The target was the N-acyltransferase YncA from Corynebacterium.

Target sequence: MHIRQALESDAAAIARIFNHAIETGIASWLPEPVSVSNRLNWIRTHAAFVAEEDGVVLGFAGFGPWKTSPAYRFTVEDSVYIGPEAAGKGVGFALMSTLIDVARSDGYRRMVASIEAGNEASIALHRKCGFEPIGIMPGVGEKWGRELDLSVWMKRLTDL

Starting binder sequence: MSEREKLERLSELGFERFGSNMVFERAFFRLLRAFAEGKITAEEFLEAVRKIANASDEEMEAFIRRLREVLEEAQ

Modelled complex:
């Protein structure tokens, strides 16, 4: 398994993984699946990476701007999604390690993660990567008629 | 304006122009770092910035003028 920059030709595989998460859980708060074109645009506008093994995309991750004011120009936000067949292979840690290294090398200072508060796997992954909890924003989201809580995590990229 | 203050101002302008697209923002940030490290000249920096986003219109030239004004400010 190796991590590489996402290519536009990965858009279909990325959409398949993303849509599985949308349809089966709360890792994404989107109510409906997205098009391949949506993920192509995502690749074109984010620092995007895939985990690949034997020509198969196992997961994807990327970072983009946290907020649009230039006051936040050194802070990025991550997202990471692992395909259901790739569980237990260390794919999430490998993807996140790459995002952290790339963001640090590019001169970003903080990485923020916005995680549904009951998403124990994502929380454990981010904690393992050295993210620290900032707080919980209760009831700010909704999916399938349920209120969802947002757990905010942050990693210092330039702490030495 | 000190050199550090000029670099910070250029960074802010870059984010205002490109910050909604991390691919473009990273490209700008890399060029600014190369300039700050002395690897490219101010004119080489401005020429490379013109190629970001394939935008060759009045907005891009106004942006380049703003960058040039910062680069040419005394101190």
């Amino acid at each position: 398994m190796h991590i590489r920059q996402a290519l536009e030709s990965d858009a279909a595989a990325i959409a398949r993984i993303f849509n599985h998460a949308i349809e089966t859980g709360i890792a994404s708060w989107l109510p409906e699946p997205v098009s391949v074109s949506n993920r192509l645009n995502w690749i074109r506008t984010h620092a995007a990476f895939v985990a690949e093994e034997d020509g198969v995309v196992l997961g994807f991750a990327g970072f983009g701007p946290w907020k649009t004011s230039p006051a936040y120009r050194f802070t990025v936000e991550d997202s990471v999604y692992i395909g259901p067949e790739a569980a237990g292979k260390g794919v999430g840690f490998a993807l996140m390690s790459t995002l952290i290294d790339v963001a640090r090398s590019d001169g970003y200072r903080r990485m923020v993660a916005s995680i549904e508060a009951g998403n124990e796997a994502s929380i454990a992954l981010h904690r393992k990567c050295g993210f620290e909890p900032i707080g919980i924003m209760p009831g700010v989201g909704e999916k399938w008629g349920r209120e969802l809580d947002l757990s905010v995590w942050m990693k210092r990229l330039t702490d030495l | 304006m000190s050199e550090r203050e000029k670099l910070e101002r250029l960074s802010e302008l870059g984010f205002e122009r490109f910050g909604s697209n991390m691919v473009f923002e990273r490209a700008f940030f890399r060029l600014l770092r190369a300039f700050a490290e002395g690897k490219i000249t101010a004119e080489e920096f401005l020429e490379a910035v013109r190629k970001i986003a394939n935008a060759s219109d009045e907005e891009m030239e106004a942006f380049i003028r703003r960058l040039r004004e910062v680069l040419e400010e005394a101190q």

All structures and binding changes described here were computational predictions, not measurements.

## Mutant 1

In the starting binder, the initial template, glutamate 25 was changed to histidine and glutamate 69 to alanine. Glu25, in helix 2, had only grazed target Tyr108, and Glu69 had no steady target contact. The predicted outcome was a large improvement, and this mutant became the template. His25 lay against Tyr108 and hydrogen-bonded to it, the likeliest source of the gain, although the mutations were not tested separately.

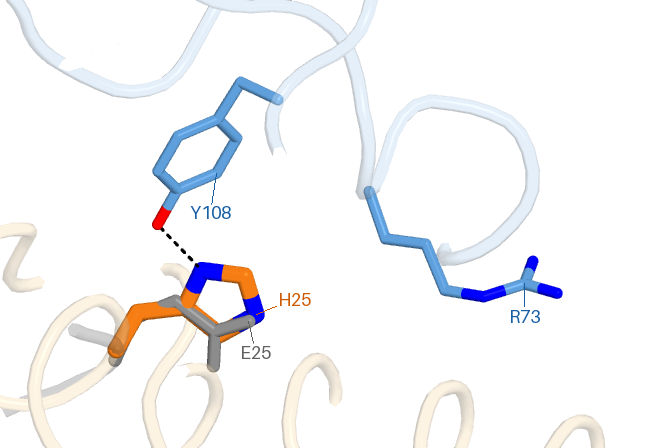
Glutamate 25 to histidine near target Arg73 and Tyr108, with the old side chain gray, the new one orange and target residues blue. The close-ups each come from a single predicted structure, whose polar contacts are dashed; the description keeps to bonds found in a majority of the models.

## Mutant 2

Methionine 22 was changed to leucine, histidine 25 to tyrosine and arginine 30 to methionine. Met22 had nestled among target His46, Phe63, Gly64, Pro65, Val76 and Tyr108, His25 had bonded to Tyr108, and Arg30 had formed a salt bridge with Asp106. Predicted binding was severely impaired. No reliable complex emerged, so the loss could not be apportioned.

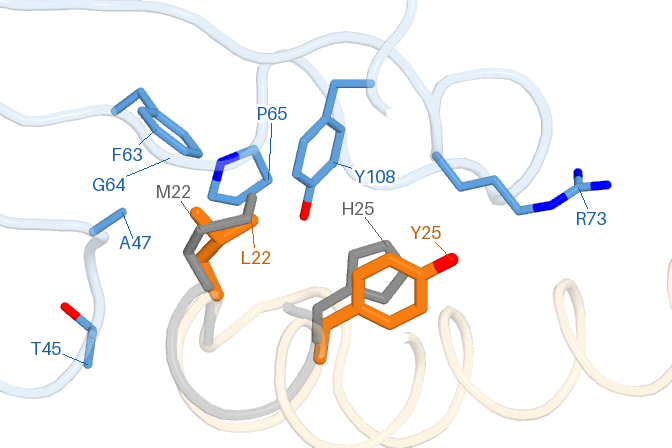
Methionine 22 to leucine and histidine 25 to tyrosine, with target Phe63, Pro65 and Tyr108.

## Mutant 3

Glutamate 8 was changed to glutamine and valine 23 to tyrosine. Glu8 had brushed target Arg73, and Val23 had rested on Thr45. The binder was expected to attach far less firmly. Gln8 remained marginal, while Tyr23 only skimmed target Gln5, Arg44, Thr45 and His46, suggesting that the ring was too large to settle where valine had.

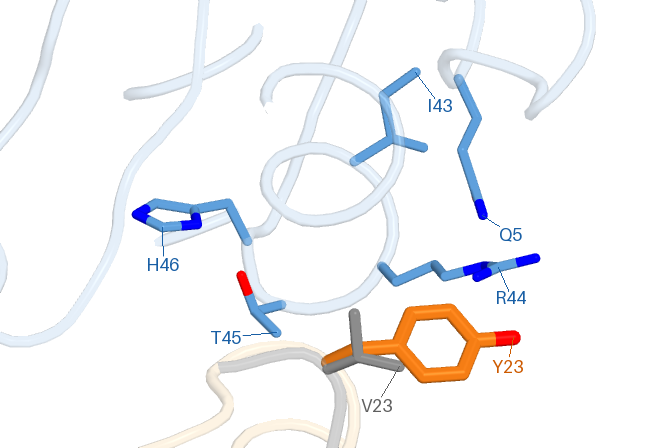
Valine 23 to tyrosine, with target Gln5, Arg44, Thr45 and His46.

## Mutant 4

Serine 11 was changed to glutamate, glycine 19 to phenylalanine and arginine 26 to histidine. Ser11 had hydrogen-bonded to target Arg73, and the loop residue Gly19 had grazed Pro65. Arg26 had touched Ala47, Phe63 and Tyr108 while pairing with Asp106. The modelled result was a large loss, with the binder's placement uncertain. Histidine, shorter and mostly uncharged, probably could not replace Arg26, though either other mutation may have contributed.

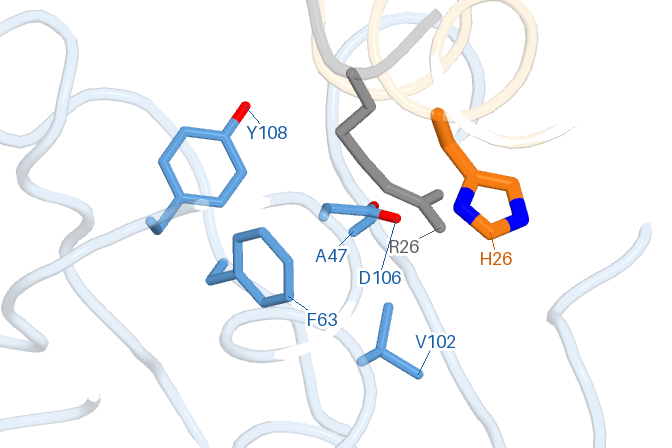
Arginine 26 to histidine, with target Ala47, Phe63, Asp106 and Tyr108.

## Mutant 5

Glutamate 3 was changed to phenylalanine, glutamate 8 to aspartate and phenylalanine 29 to methionine. Glu3 had no steady contact, Glu8 had brushed target Arg73, and Phe29 had leaned on Arg73, Phe74 and Tyr108. Predicted binding improved, and this mutant became the template. Met29 kept Phe74 and Tyr108 and traded Arg73 for Gly107, while Phe3 and Asp8 gained no contacts. Flexible methionine may have fitted the aromatic pair better, but its effect was not isolated.

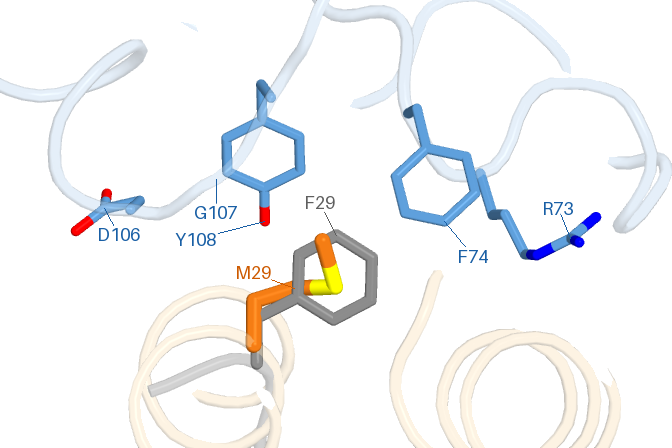
Phenylalanine 29 to methionine, with target Arg73, Phe74, Gly107 and Tyr108.

## Mutant 6

Leucine 32 was changed to tyrosine, arginine 33 to lysine and alanine 74 to proline. Only Arg33 had steadily touched the target, hydrogen-bonding to the backbone of Arg104 and Ser105. The binder was predicted to attach more firmly, and this mutant became the template. Tyr32 reached target Phe74, Lys33 kept the Ser105 bond, and Pro74 made no steady contact. The added aromatic contact plausibly helped, as may the renewed packing of binder Ser11 against Arg73 and Glu12 against Pro70.

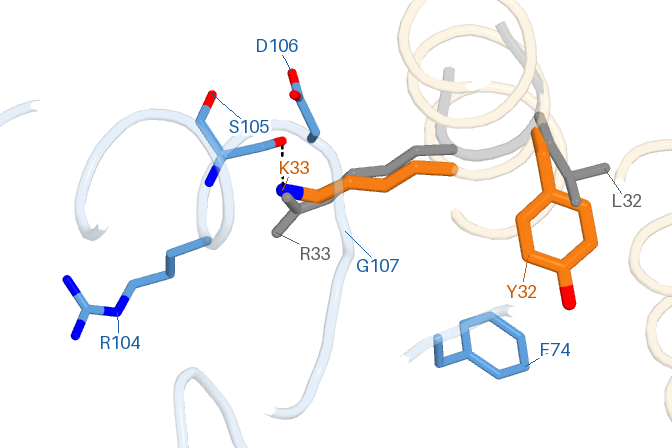
Arginine 33 to lysine and leucine 32 to tyrosine, with target Phe74, Arg104 and Ser105.

## Mutant 7

Serine 2 was changed to threonine, leucine 31 to alanine and tyrosine 32 to phenylalanine. Of these, only Tyr32 had engaged the target, at Phe74. Predicted engagement was essentially unchanged, and the template was retained. Phe32 preserved that contact, suggesting that the tyrosine hydroxyl was dispensable.

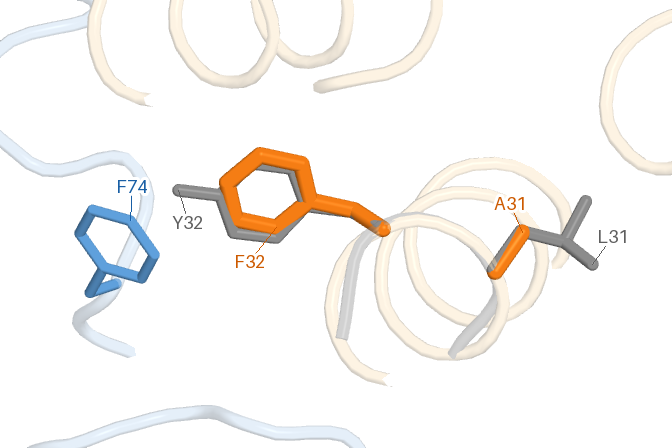
Tyrosine 32 to phenylalanine and leucine 31 to alanine, with target Phe74.

## Mutant 8

Arginine 26 was changed to leucine and arginine 30 to proline. Both arginines had formed salt bridges with target Asp106, and Arg26 also had a backbone hydrogen bond with Tyr108. Computed binding was greatly impaired, and no dependable arrangement was found. Neither replacement could pair with the aspartate, and proline may also have distorted helix 2.

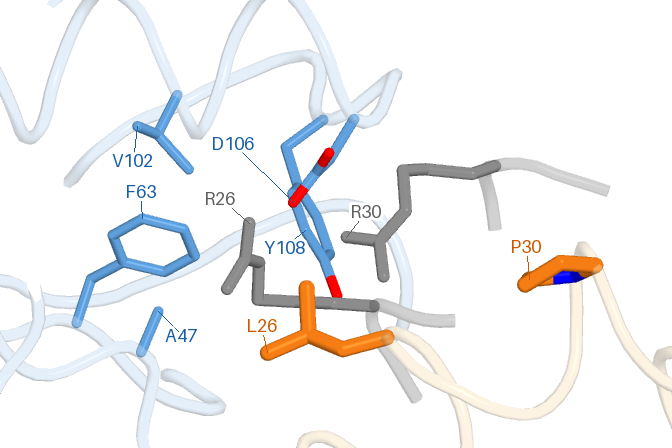
Arginine 26 to leucine and arginine 30 to proline, with target Phe63, Asp106 and Tyr108.

## Mutant 9

Aspartate 8 was changed to glutamate, serine 11 to tryptophan and valine 23 to tyrosine. Asp8 had grazed target Arg73, Ser11 had bonded to it, and Val23 had rested on Thr45. Attachment was expected to be much weaker. The binder could not be placed reliably, perhaps because large rings crowded two close contacts.

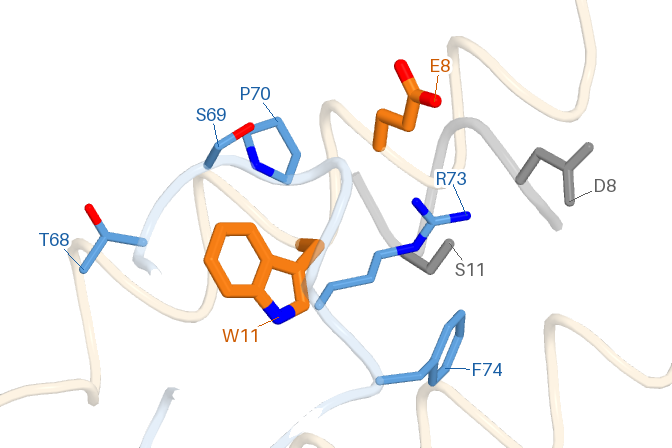
Serine 11 to tryptophan and aspartate 8 to glutamate, with target Pro70, Arg73 and Phe74.

## Mutant 10

Asparagine 21 was changed to histidine and tyrosine 32 to valine. Asn21, in the loop before helix 2, had touched target Thr45 and hydrogen-bonded to the Arg44 backbone, while Tyr32 had met Phe74. The prediction was a large loss, without a well-defined complex. Histidine may have missed the backbone bond, and valine was probably too short to reach Phe74.

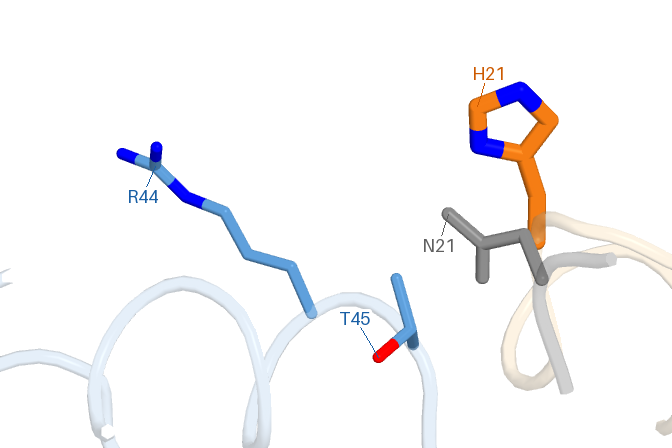
Asparagine 21 to histidine, with target Arg44 and Thr45.

## Mutant 11

Methionine 22 was changed to alanine and arginine 30 to tryptophan. Met22 had filled the target pocket around Phe63, and Arg30 had paired with Asp106. Modelled binding was strongly impaired. Ala22 kept only the His46 contact and a backbone-to-backbone bond with Thr45. Trp30 touched Ser105 and hydrogen-bonded to Asp106, but this apparently could not offset the emptied pocket and missing salt bridge.

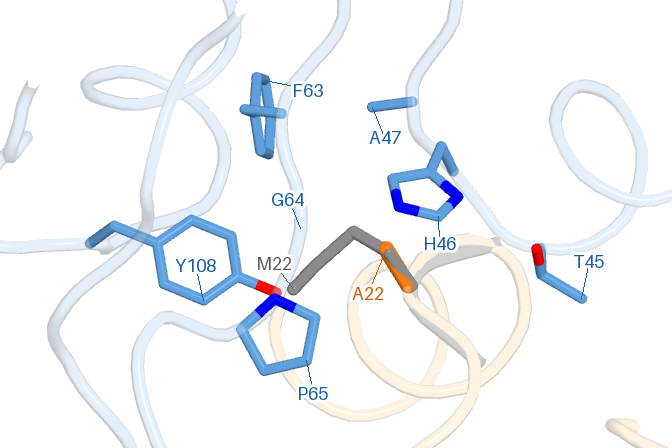
Methionine 22 to alanine, with target Thr45, His46, Phe63, Pro65 and Tyr108.

## Mutant 12

Serine 11 was changed to glutamine, glutamate 16 to tryptophan and arginine 30 to asparagine. Ser11 had bonded to target Arg73, Glu16 had skimmed Pro70, and Arg30 had paired with Asp106. The binder was predicted to hold far less firmly, and its position was unresolved. Added bulk in helix 1 and the lost charge at position 30 were both possible causes.

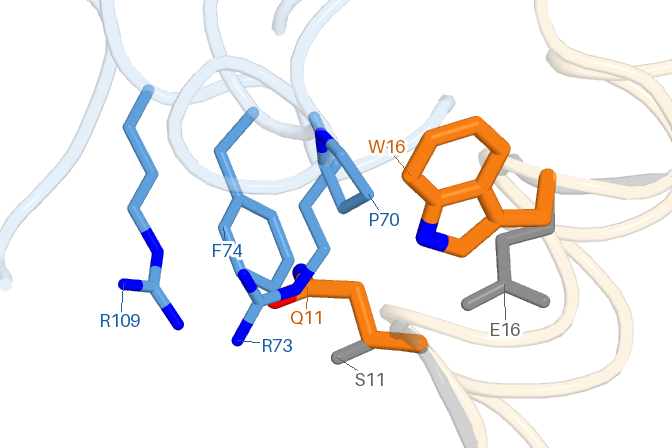
Serine 11 to glutamine and glutamate 16 to tryptophan, overlaid on the template's pose beside target Pro70 and Arg73.

## Mutant 13

Phenylalanine 15 was changed to tryptophan, valine 23 to tryptophan and arginine 26 to lysine. Phe15, in helix 1, had lain across target Pro65, Thr68, Ser69, Pro70 and Arg73. Val23 had touched Thr45, and Arg26 had spanned Ala47, Phe63, Asp106 and Tyr108. Predicted engagement fell sharply, and no trustworthy complex resulted. Lysine kept the charge but lacked arginine's flat guanidinium group, and either tryptophan may have been too bulky.

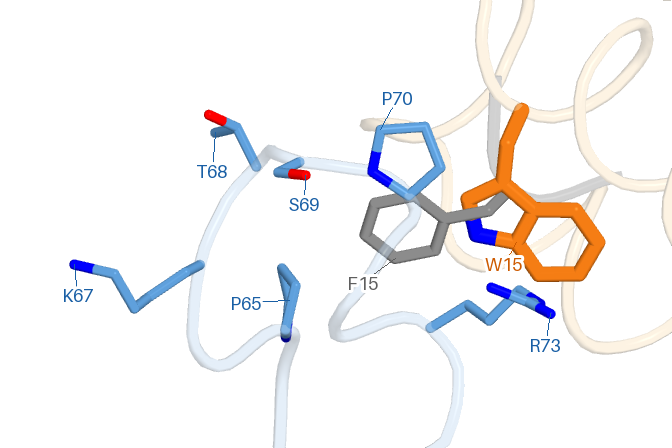
Phenylalanine 15 to tryptophan, overlaid on the template's pose beside target Pro65, Thr68, Pro70 and Arg73.

## Mutant 14

Phenylalanine 15 was changed to tryptophan and methionine 29 to arginine. Phe15 had covered the target loop from Pro65 to Arg73, and Met29 had contacted Phe74 and Tyr108. Computed binding was severely impaired, with no convincing placement. Tryptophan may have overfilled the loop site, while arginine brought charge to a patch previously occupied by nonpolar side chains.

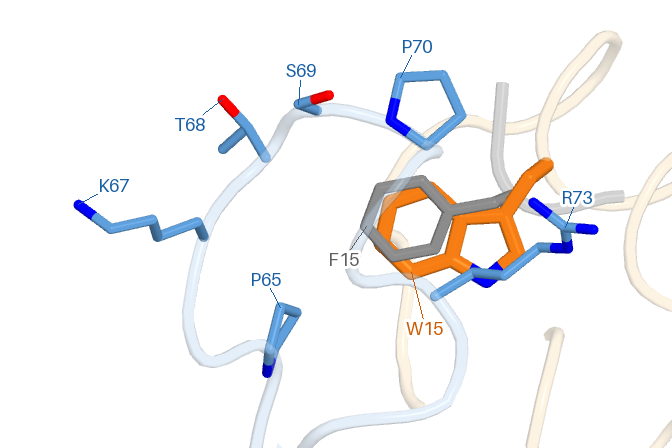
Phenylalanine 15 to tryptophan, with target Pro65, Thr68, Ser69, Pro70 and Arg73.

## Mutant 15

Aspartate 8 was changed to glutamate, phenylalanine 15 to isoleucine and tyrosine 32 to phenylalanine. The original residues had, respectively, grazed target Arg73, covered the Pro65 loop and touched Phe74. Far weaker attachment was expected. Ile15 reached only Pro70 and Arg73, Phe32 slipped off Phe74, and binder Val23 lost Thr45. Since Phe32 had been tolerated in mutant 7 and position 8 stayed marginal, isoleucine was the likeliest cause.

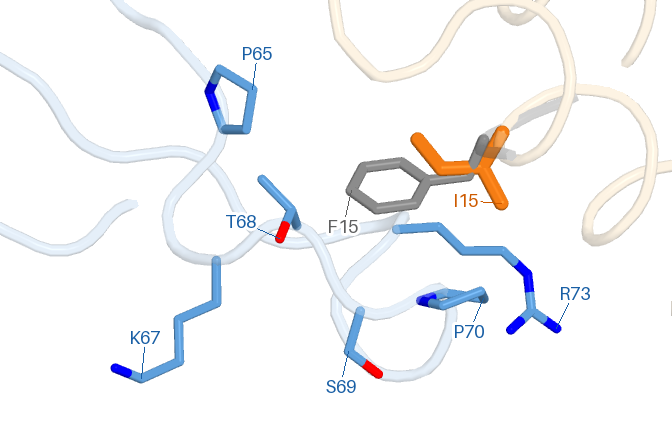
Phenylalanine 15 to isoleucine, with target Pro65, Thr68, Pro70 and Arg73.

## Mutant 16

Methionine 22 was changed to leucine, arginine 30 to lysine and tyrosine 32 to phenylalanine. These residues had engaged the target's Phe63 pocket, Asp106 and Phe74, respectively. The predicted outcome was a loss. Leu22 no longer reached His46, Val76 or Tyr108, Lys30 touched Asp106 without a salt bridge, and Phe32 kept its contact. A new salt bridge between binder Glu12 and target Arg73 apparently did not compensate.

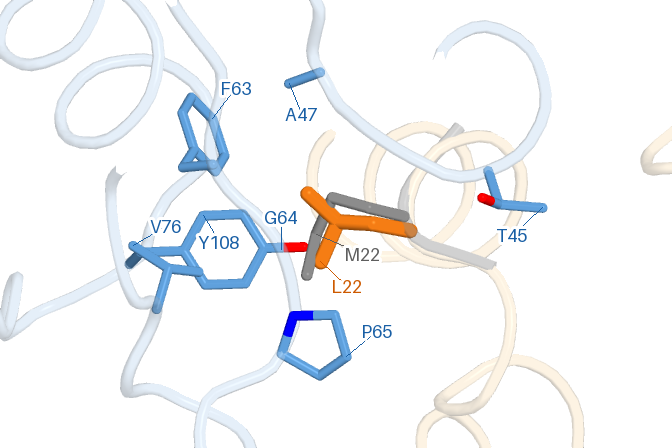
Methionine 22 to leucine, with target Phe63, Pro65, Val76 and Tyr108.

## Mutant 17

Glutamate 12 was changed to leucine, phenylalanine 15 to valine and arginine 30 to alanine. Glu12 had touched target Pro70 and Arg73, Phe15 had covered the same loop, and Arg30 had paired with Asp106. Modelled binding was greatly impaired. Leu12 lost Pro70, Val15 kept only Pro70 and Arg73, and Ala30 held Asp106 only through a backbone bond. Reduced loop coverage and the missing salt bridge probably both contributed.

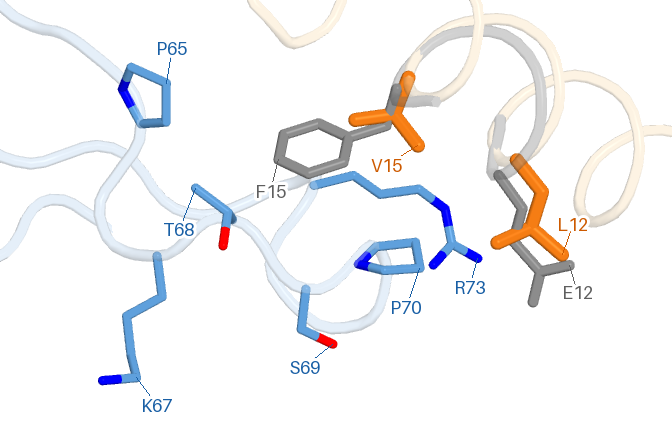
Phenylalanine 15 to valine and glutamate 12 to leucine, with target Pro65, Pro70 and Arg73.

## Mutant 18

Phenylalanine 15 was changed to methionine, methionine 22 to leucine and lysine 33 to isoleucine. The original residues had engaged the target's Pro65 loop, Phe63 pocket and Ser105 backbone, respectively. The binder was predicted to attach much less firmly. Met15 missed Pro65 and Ser69, Leu22 missed His46 and Val76, and Ile33 touched Gly107 in place of the hydrogen bond. Hydrophobicity alone seemed insufficient without the matching shape.

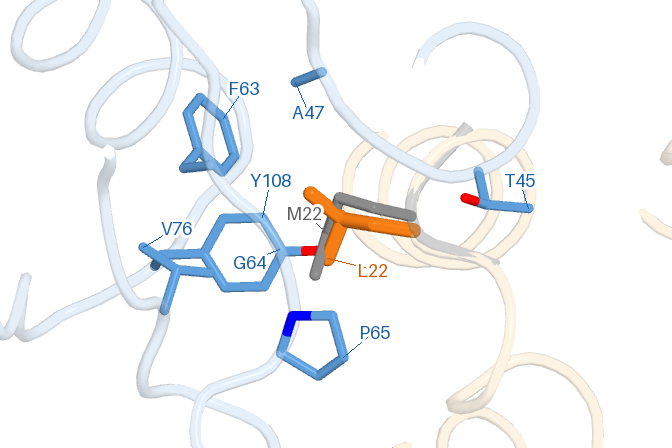
Methionine 22 to leucine, with target Phe63, Pro65, Val76 and Tyr108.

## Final design and target preferences

The best design was mutant 6, which also carried the mutations of mutants 1 and 5. Its interface was modelled with confidence, and its predicted binding far exceeded that of the starting binder.

Final binder sequence: MSFREKLDRLSELGFERFGSNMVFHRAFMRLYKAFAEGKITAEEFLEAVRKIANASDEEMEAFIRRLRAVLEEPQ

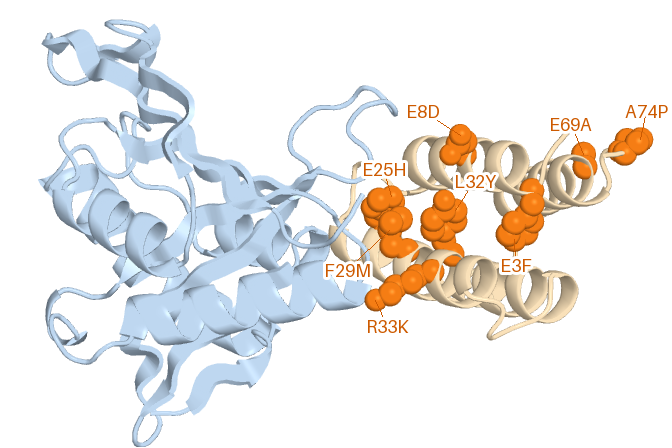
The final complex, with the target pale blue, the binder pale orange and side chains differing from the start as orange spheres.

Although no mutation was tested alone, the predictions favored a core of binder Phe15, Met22, Arg26 and Arg30. These supplied a single aromatic ring across the target's Pro65 loop, a long unbranched side chain in the Phe63 pocket, and two arginines paired with Asp106. Around this core, they favored histidine at binder position 25 against target Tyr108, methionine at 29 and an aromatic ring at 32 against Phe74, and a hydrogen-bond donor at 33 for the Ser105 backbone. Compact residues were preferred at the close contacts, with binder Ser11 at target Arg73 and binder Asn21 and Val23 at Thr45.

The predictions disfavored larger side chains at binder positions 11 and 23, tryptophan or aliphatic residues at 15, shorter residues at 22, and charge at 29. They also argued against replacing either Arg26 or Arg30, even with lysine.